# Designing a minibinder for MhqR

The target is the HTH-type transcriptional regulator MhqR from Clostridium magnum.

Target sequence: MNNEKAYELIKELMLVFKLLNRKVSHKIDCKKVNMTSIMILKQLSTGGQKTLTEISESLGLPNSTASVLVDKLVKQGMLTRVRDVDDRRKVLICITDKAMELEEKISGEFTEYLKELINPATDEEVETIFKGLETLTKVIENGDQMK

Starting binder: EDAIERLERALRRLASALRRLVDRLEERRRRRGGGEDDEEEEELISALARLAPHVSRFADQLAIARR

Here is the predicted structure of the unmutated complex.
């Protein structure tokens, strides 16, 4: 792939994904909770109580970043900390009922938004998009295979 | 198979491929040293490096919508 074509393709992809992320982030930003915080809530809502290290490893975050976000969510009444009955040095992070209701509401609104976004597309257009993503990924992977 | 799940999986594969490409290009650039041509290559590498997290972020958003 020559550099001019590659750069042009990257710029177009960036514009598309920035647009998608902006539209979706606008729905999230109105709830005064950032994307990573929502992902923490979802993980605890579906996966139960976790340590800070388990949260940070699951989300691919530095421990310090996860700690700051968890502290903020505790102050907001979204999370609590509880000491493990069997190991008092082990602190578990738990989602509150308030946060569980918020996470479910956000998830539901998100699902409806995505359905409205995709609804105008035909089955043929959807398959074209999937084939395009597959082709793009293969082109990138073939460049990686050169070693 | 749910279309949202299929899309999430495809985007995560793409993001992973982009990250690997960025890593390889950065390593290759370090081996060659600096220069004027490195500024153009650095801009391309930077654009790729910014693209990968945008793709991952959208995949993460799709994961929120599941269920």
């Amino acid at each position: 792939m020559n550099n001019e074509k590659a750069y042009e393709l990257i710029k177009e992809l960036m514009l598309v994904f920035k647009l998608l992320n902006r539209k979706v982030s606008h729905k999230i930003d109105c709830k005064k909770v950032n994307m990573t915080s929502i992902m923490i809530l979802k993980q605890l809502s579906t996966g139960g109580q976790k340590t800070l290290t388990e949260i940070s490893e699951s989300l691919g975050l530095p421990n310090s970043t996860a700690s700051v976000l968890v502290d903020k969510l505790v102050k907001q009444g979204m999370l609590t900390r509880v000491r493990d009955v069997d190991d008092r040095r082990k602190v578990l992070i738990c989602i509150t009922d308030k946060a569980m209701e918020l996470e479910e509401k956000i998830s539901g609104e998100f699902t409806e938004y995505l359905k409205e976004l995709i609804n105008p597309a035909t089955d043929e257009e959807v398959e074209t998009i999937f084939k395009g993503l597959e082709t793009l990924t293969k082109v990138i992977e073939n460049g990686d295979q050169m070693k | 198979e749910d279309a949202i799940e299929r899309l999430e999986r495809a985007l995560r594969r793409l993001a992973s491929a982009l990250r690997r490409l960025v890593d390889r290009l950065e390593e290759r650039r370090r081996r060659r040293g600096g220069g004027e041509d490195d500024e153009e290559e650095e801009e391309l590498i930077s654009a790729l490096a910014r693209l990968a997290p945008h793709v991952s972020r959208f995949a993460d958003q799709l994961a929120i919508a599941r269920r």

All structures here are computed, and every statement about binding is a prediction drawn from a modeled interface, not a measurement.

## The later turns of the binder's helices

The first variant carries L21Q + R24H in helix 1. Binder L21 rests against target I140, and binder R24 forms a salt bridge with target D144. Predicted affinity is essentially unchanged, so the parent sequence, meaning the best design so far, stays as it is. Glutamine still reaches I140 and histidine hydrogen-bonds to D144, which may make them adequate substitutes.

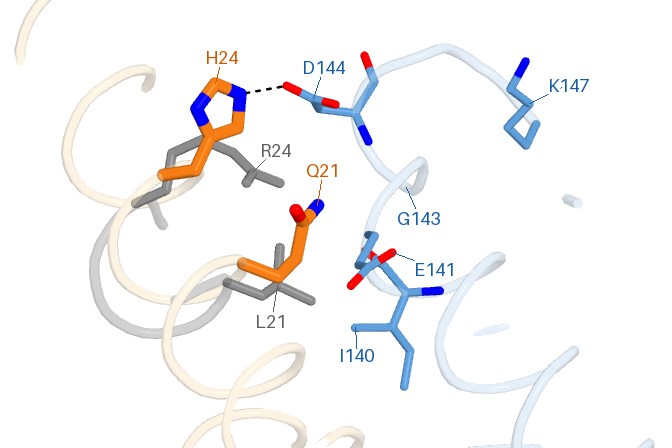
L21Q + R24H near target I140 and D144, with old side chains in gray, new ones in orange and target residues in blue. Dashes in these pictures mark polar contacts in a single prediction; the text counts only contacts that most of the models share.

In helix 2, Q61Y replaces a glutamine lying against target V24, M35 and F110. Predicted affinity increases, and the swap enters the parent sequence. Tyrosine keeps those neighbors and adds target N21. Its aromatic ring probably suits this largely nonpolar patch better than a polar amide does.

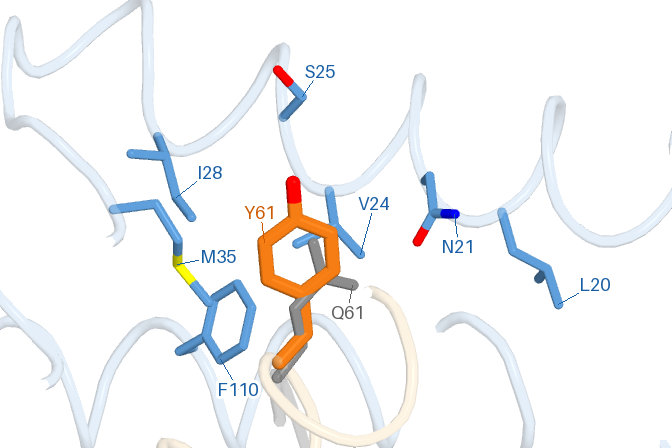
Q61Y among target N21, V24, M35 and F110.

## Early helix 1 and both ends of helix 2

The variant I4S + L7T alters an isoleucine that grazes target T111 and a leucine that sits against target F130. It comes out far behind in the prediction and is dropped. Serine finds no lasting partner, and threonine only brushes F130. Lost hydrophobic packing is a likely cause, although the two swaps cannot be judged separately.

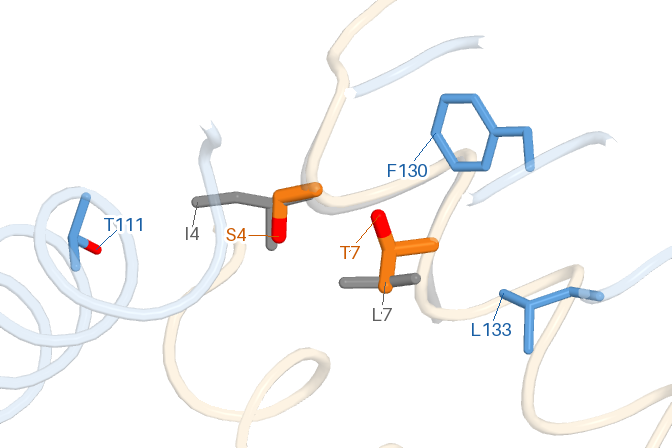
I4S + L7T with target T111, F130 and L133.

Next comes A10L + L11T + E43R + H54D. In helix 1, A10 just reaches target L133, while L11 meets target F17 and L133. In helix 2, E43 skims target Y7, and H54 lies against target M14 and K18, with a backbone hydrogen bond to N21. The combination is computed to be favorable and is carried forward whole.

Binder L10 now contacts target F130, L133 and E134, and binder R43 settles against Y7. Threonine scarcely reaches F17, and aspartate keeps only the hydrogen bond. The added packing plausibly outweighs these losses, but no single swap can take the credit.

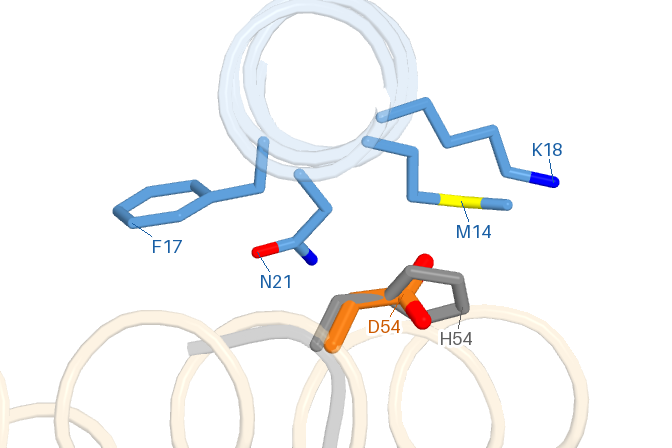
H54D beside target M14, F17, K18 and N21.

In R28M + R66H, binder R28 has no steady partner to begin with, while R66, in the tail after helix 2, makes a backbone hydrogen bond with target K42. The prediction hardly moves, and the parent sequence stands. Methionine remains unengaged, and histidine bonds to target S107 and T111 instead, apparently an even trade.

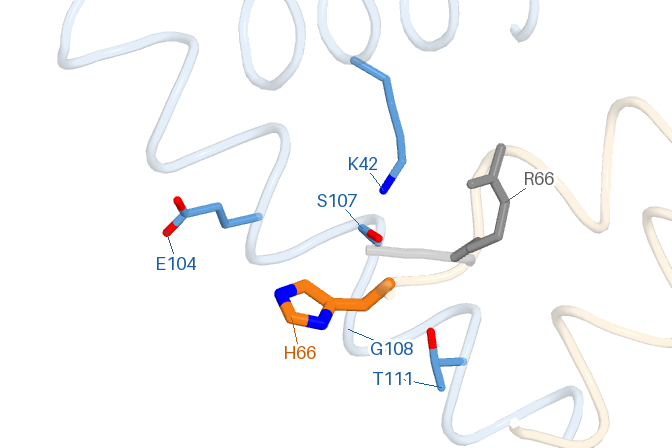
R66H near target K42, S107 and T111.

## The middle of the binding face

With L10F + A47V, two side chains grow: binder L10, against target F130, L133 and E134, and binder A47, against target Y7 and I10. Predicted affinity decreases, and neither swap is kept. Valine adds target M14, but phenylalanine holds on to E134 alone. The rigid ring may fit poorly where leucine sat, though valine's weaker preference for helices could also contribute.

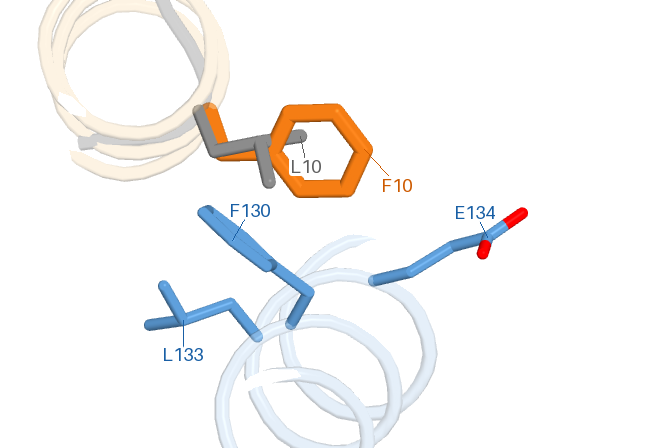
L10F beside target F130, L133 and E134.

The variant L14Y + R24H + E40T + R50Y spans both helices. Binder L14 touches target L136 and T137, and R24 pairs with target D144. Binder E40 lies near the like-charged target E4, while R50 rests on target M14, close to K18. The set is computed to be strongly unfavorable and is discarded.

Binder Y14 adds target F17 and I140, and T40 meets target N3. However, H24 and Y50 make only glancing contacts, and binder Y61 loses target F110. One possible explanation is that tyrosine at position 14 forces bulk and a hydroxyl into a tight, nonpolar site.

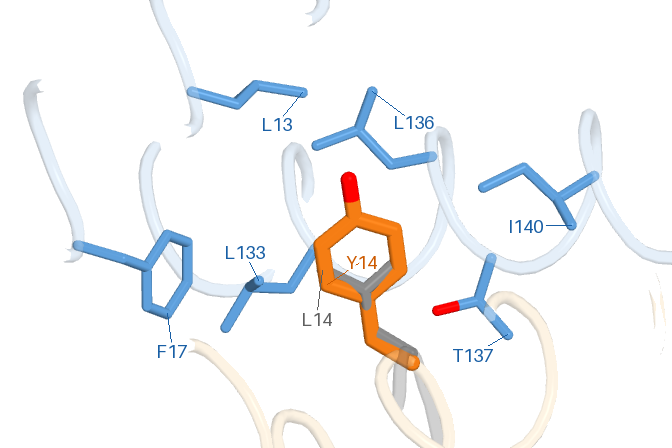
L14Y among target F17, L136, T137 and I140.

Before the swaps A3S + L18M + R28L + L51F, binder A3 grazes target F130, L18 touches target I140, and R28 is free. Binder L51 lies across target I10, L13 and M14. This variant comes out behind in the prediction, leaving the parent sequence in place. Methionine keeps I140, and S3 and L28 hardly engage. Phenylalanine trades target I10 for F17, and binder R50 loses its packing against M14, so the ring may disturb the seating of helix 2.

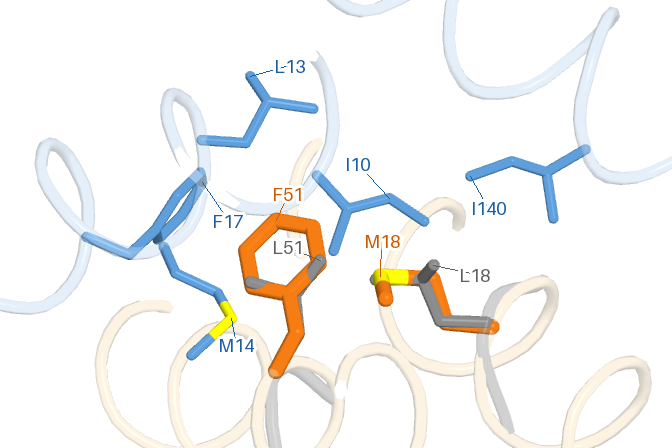
L18M + L51F with target I10, L13, M14, F17 and I140.

The variant L7Y + R13Y + L48M + F58L alters residues that all face the target. Binder L7 meets target F130, R13 touches target T137 and pairs with E141, and L48 meets target I10. Binder F58 covers target F17 and L20, with a backbone hydrogen bond to N21. Predicted affinity decreases sharply, and the variant is set aside. No reliable bound arrangement emerges, so contacts cannot show which swap is responsible.

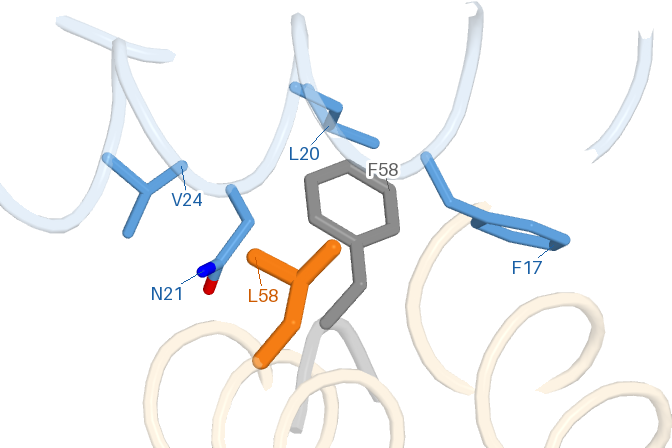
F58L with target F17, L20, N21 and V24.

The single swap A17F enlarges a helix 1 alanine that sits against target I140. It is computed to be highly unfavorable, and alanine stays. The ring touches target T137, I140 and E141, but binder R13 and L14 both lose T137, and the salt bridge from R13 to E141 breaks. A small residue here seems to leave its neighbors room to reach the target.

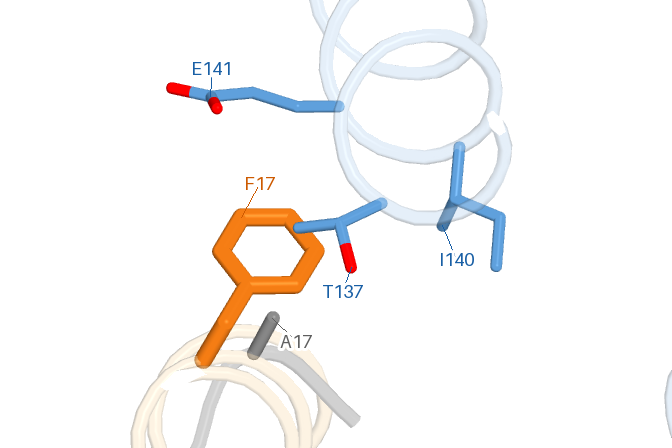
A17F against target T137, I140 and E141.

## The rim and the length of helix 2

In D2S + L21E, binder D2 lies at the amino terminus without a stable contact, and L21 touches target I140. The pair comes out ahead in the prediction and joins the parent sequence. Serine is also unengaged, glutamate still touches I140, and binder L14 loses target T137. These contacts do not explain the gain.

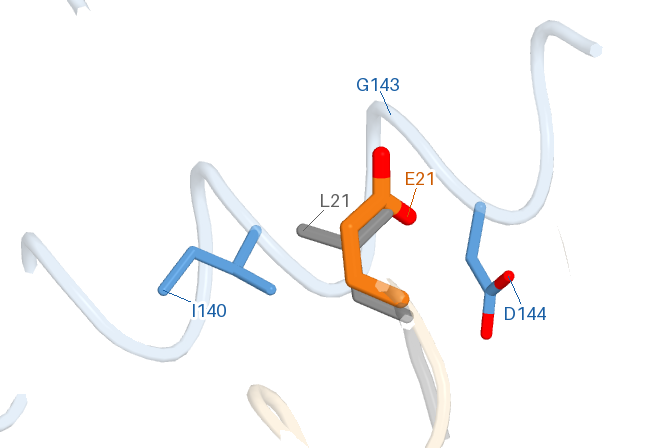
L21E near target I140, G143 and D144.

Early in helix 2, L44V shortens a leucine resting on target A6. Predicted affinity stays about level, and leucine is retained. Valine only skims target N3, Y7 and I10, which suggests that close packing at this spot contributes little.

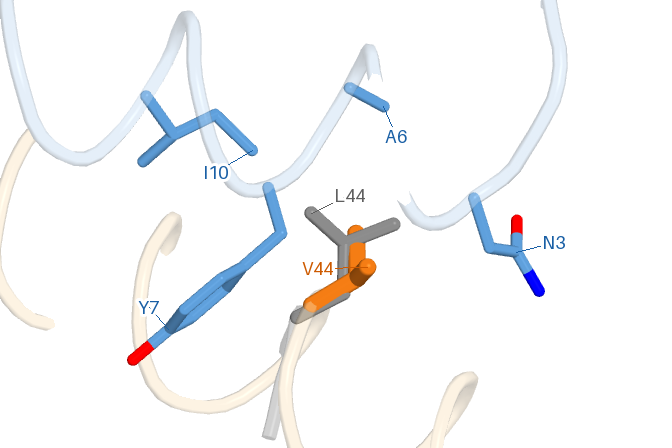
L44V beside target N3, A6, Y7 and I10.

Farther along, V55R + A65I replaces a valine against target F17 and an alanine against target F110 and T111. The alanine also makes backbone hydrogen bonds with target S107 and T111. A large decrease in predicted affinity follows, and both swaps are rejected.

The binder shifts on the target. Arginine leaves F17 and grazes target T36 and M39, while isoleucine adds target L114 but loses the hydrogen bonds. Even helix 1 is affected, as R20 loses its salt bridge with target E141. Charge at a nonpolar site, extra bulk at a close approach, or both may drive the movement.

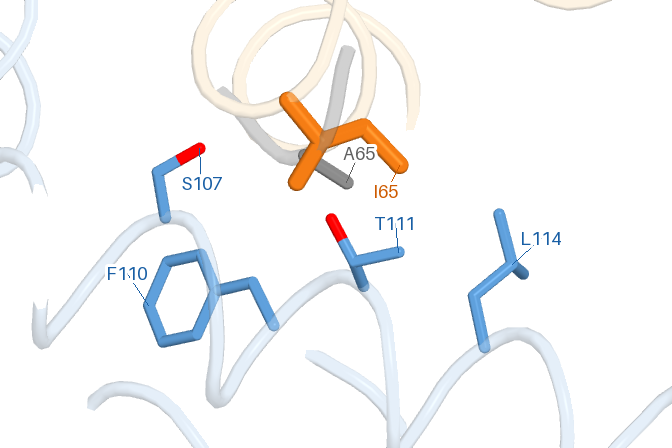
A65I among target S107, F110, T111 and L114.

R50S removes an arginine that, in the current parent sequence, only brushes target M14. The swap is computed to be neutral and is not adopted. Serine makes similarly faint contact, so the long, charged side chain appears dispensable.

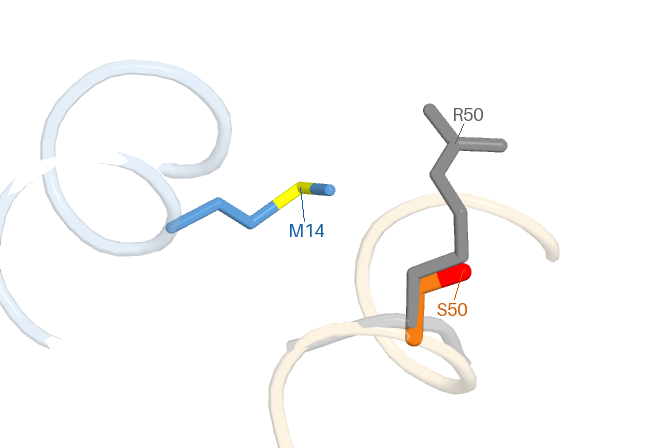
R50S next to target M14.

R43K exchanges the arginine lying against target Y7 for lysine. The variant roughly ties in the prediction, and arginine remains. Lysine also rests on Y7, probably because either long, positive side chain can lie along an aromatic ring.

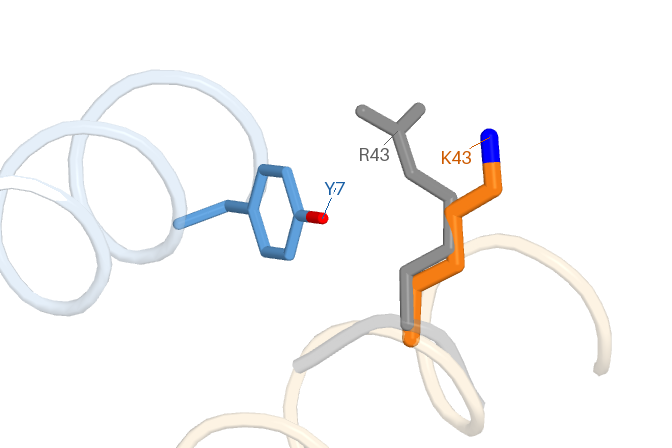
R43K next to target Y7.

## Contacts near the target's chain ends

R24Y replaces a helix 1 arginine that now leans on target D144 without a salt bridge. There is no clear change in predicted affinity, and the parent sequence is kept. Tyrosine scarcely reaches D144, suggesting, as the first variant did, that this position is tolerant.

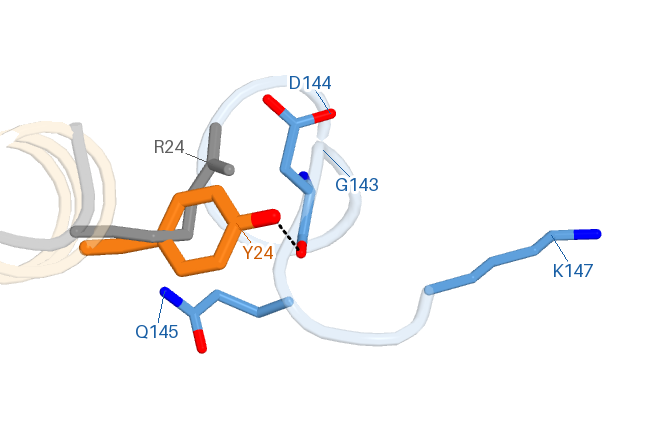
R24Y near target G143, D144, Q145 and K147.

L10A + R43A trims the leucine touching target F130, L133 and E134 and the arginine touching target Y7. The pair is computed to be unfavorable and is not carried forward. Binder A10 keeps only L133, A43 barely reaches Y7, and binder Y61 loses target S25. This supports the inference that packing at position 10, position 43 or both contributed to the earlier gain.

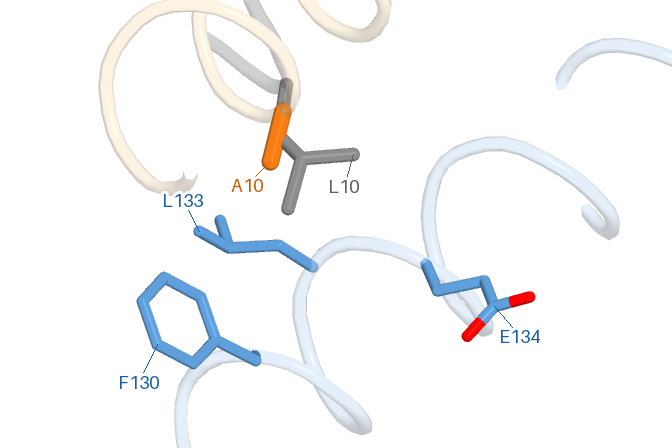
L10A beside target F130, L133 and E134.

## The whole interface

The best design overall carries D2S + A10L + L11T + L21E + E43R + H54D + Q61Y. It comes out far ahead of the starting binder in the prediction, and its interface is modeled with confidence.

Final binder: ESAIERLERLTRRLASALRREVDRLEERRRRRGGGEDDEEEERLISALARLAPDVSRFADYLAIARR

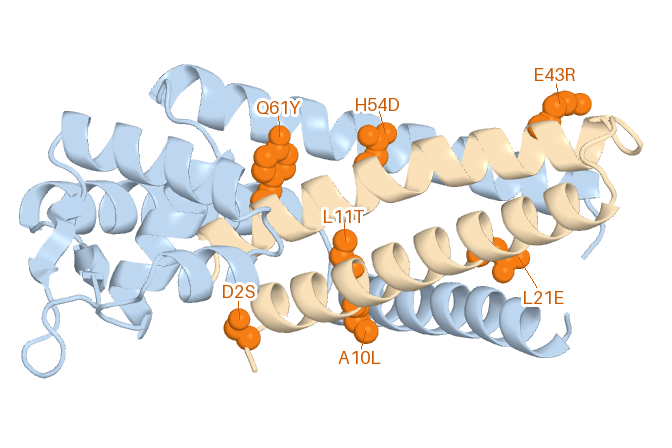
The final complex, with the target in pale blue, the binder in pale orange and side chains that differ from the start as orange spheres.

The predictions favor two helices with closely fitted, mostly nonpolar faces. On helix 1, they favor leucines at positions 7 and 10 against target F130, leucine at 14 against target L136, and a small alanine at 17 against target I140. Binder R6, R13 and R20 line this strip with salt bridges to target glutamates.

On helix 2, tyrosine at 61, against target V24 and M35, is the only gain traced to a single swap. The favored design also has a long, positive residue at 43 beside target Y7, leucine at 51 across target I10, L13 and M14, and V55 and F58 on target F17. Binder I64 and a small A65 meet target F110.

Binder positions 24, 28, 44, 50 and 66 appear more forgiving. The predictions argue most directly against bulk at 17. With less certainty, because the swaps came in groups, they also disfavor small polar residues at 4 and 7, aromatic rings at 10, 14 and 51, arginine at 55 and a larger side chain at 65.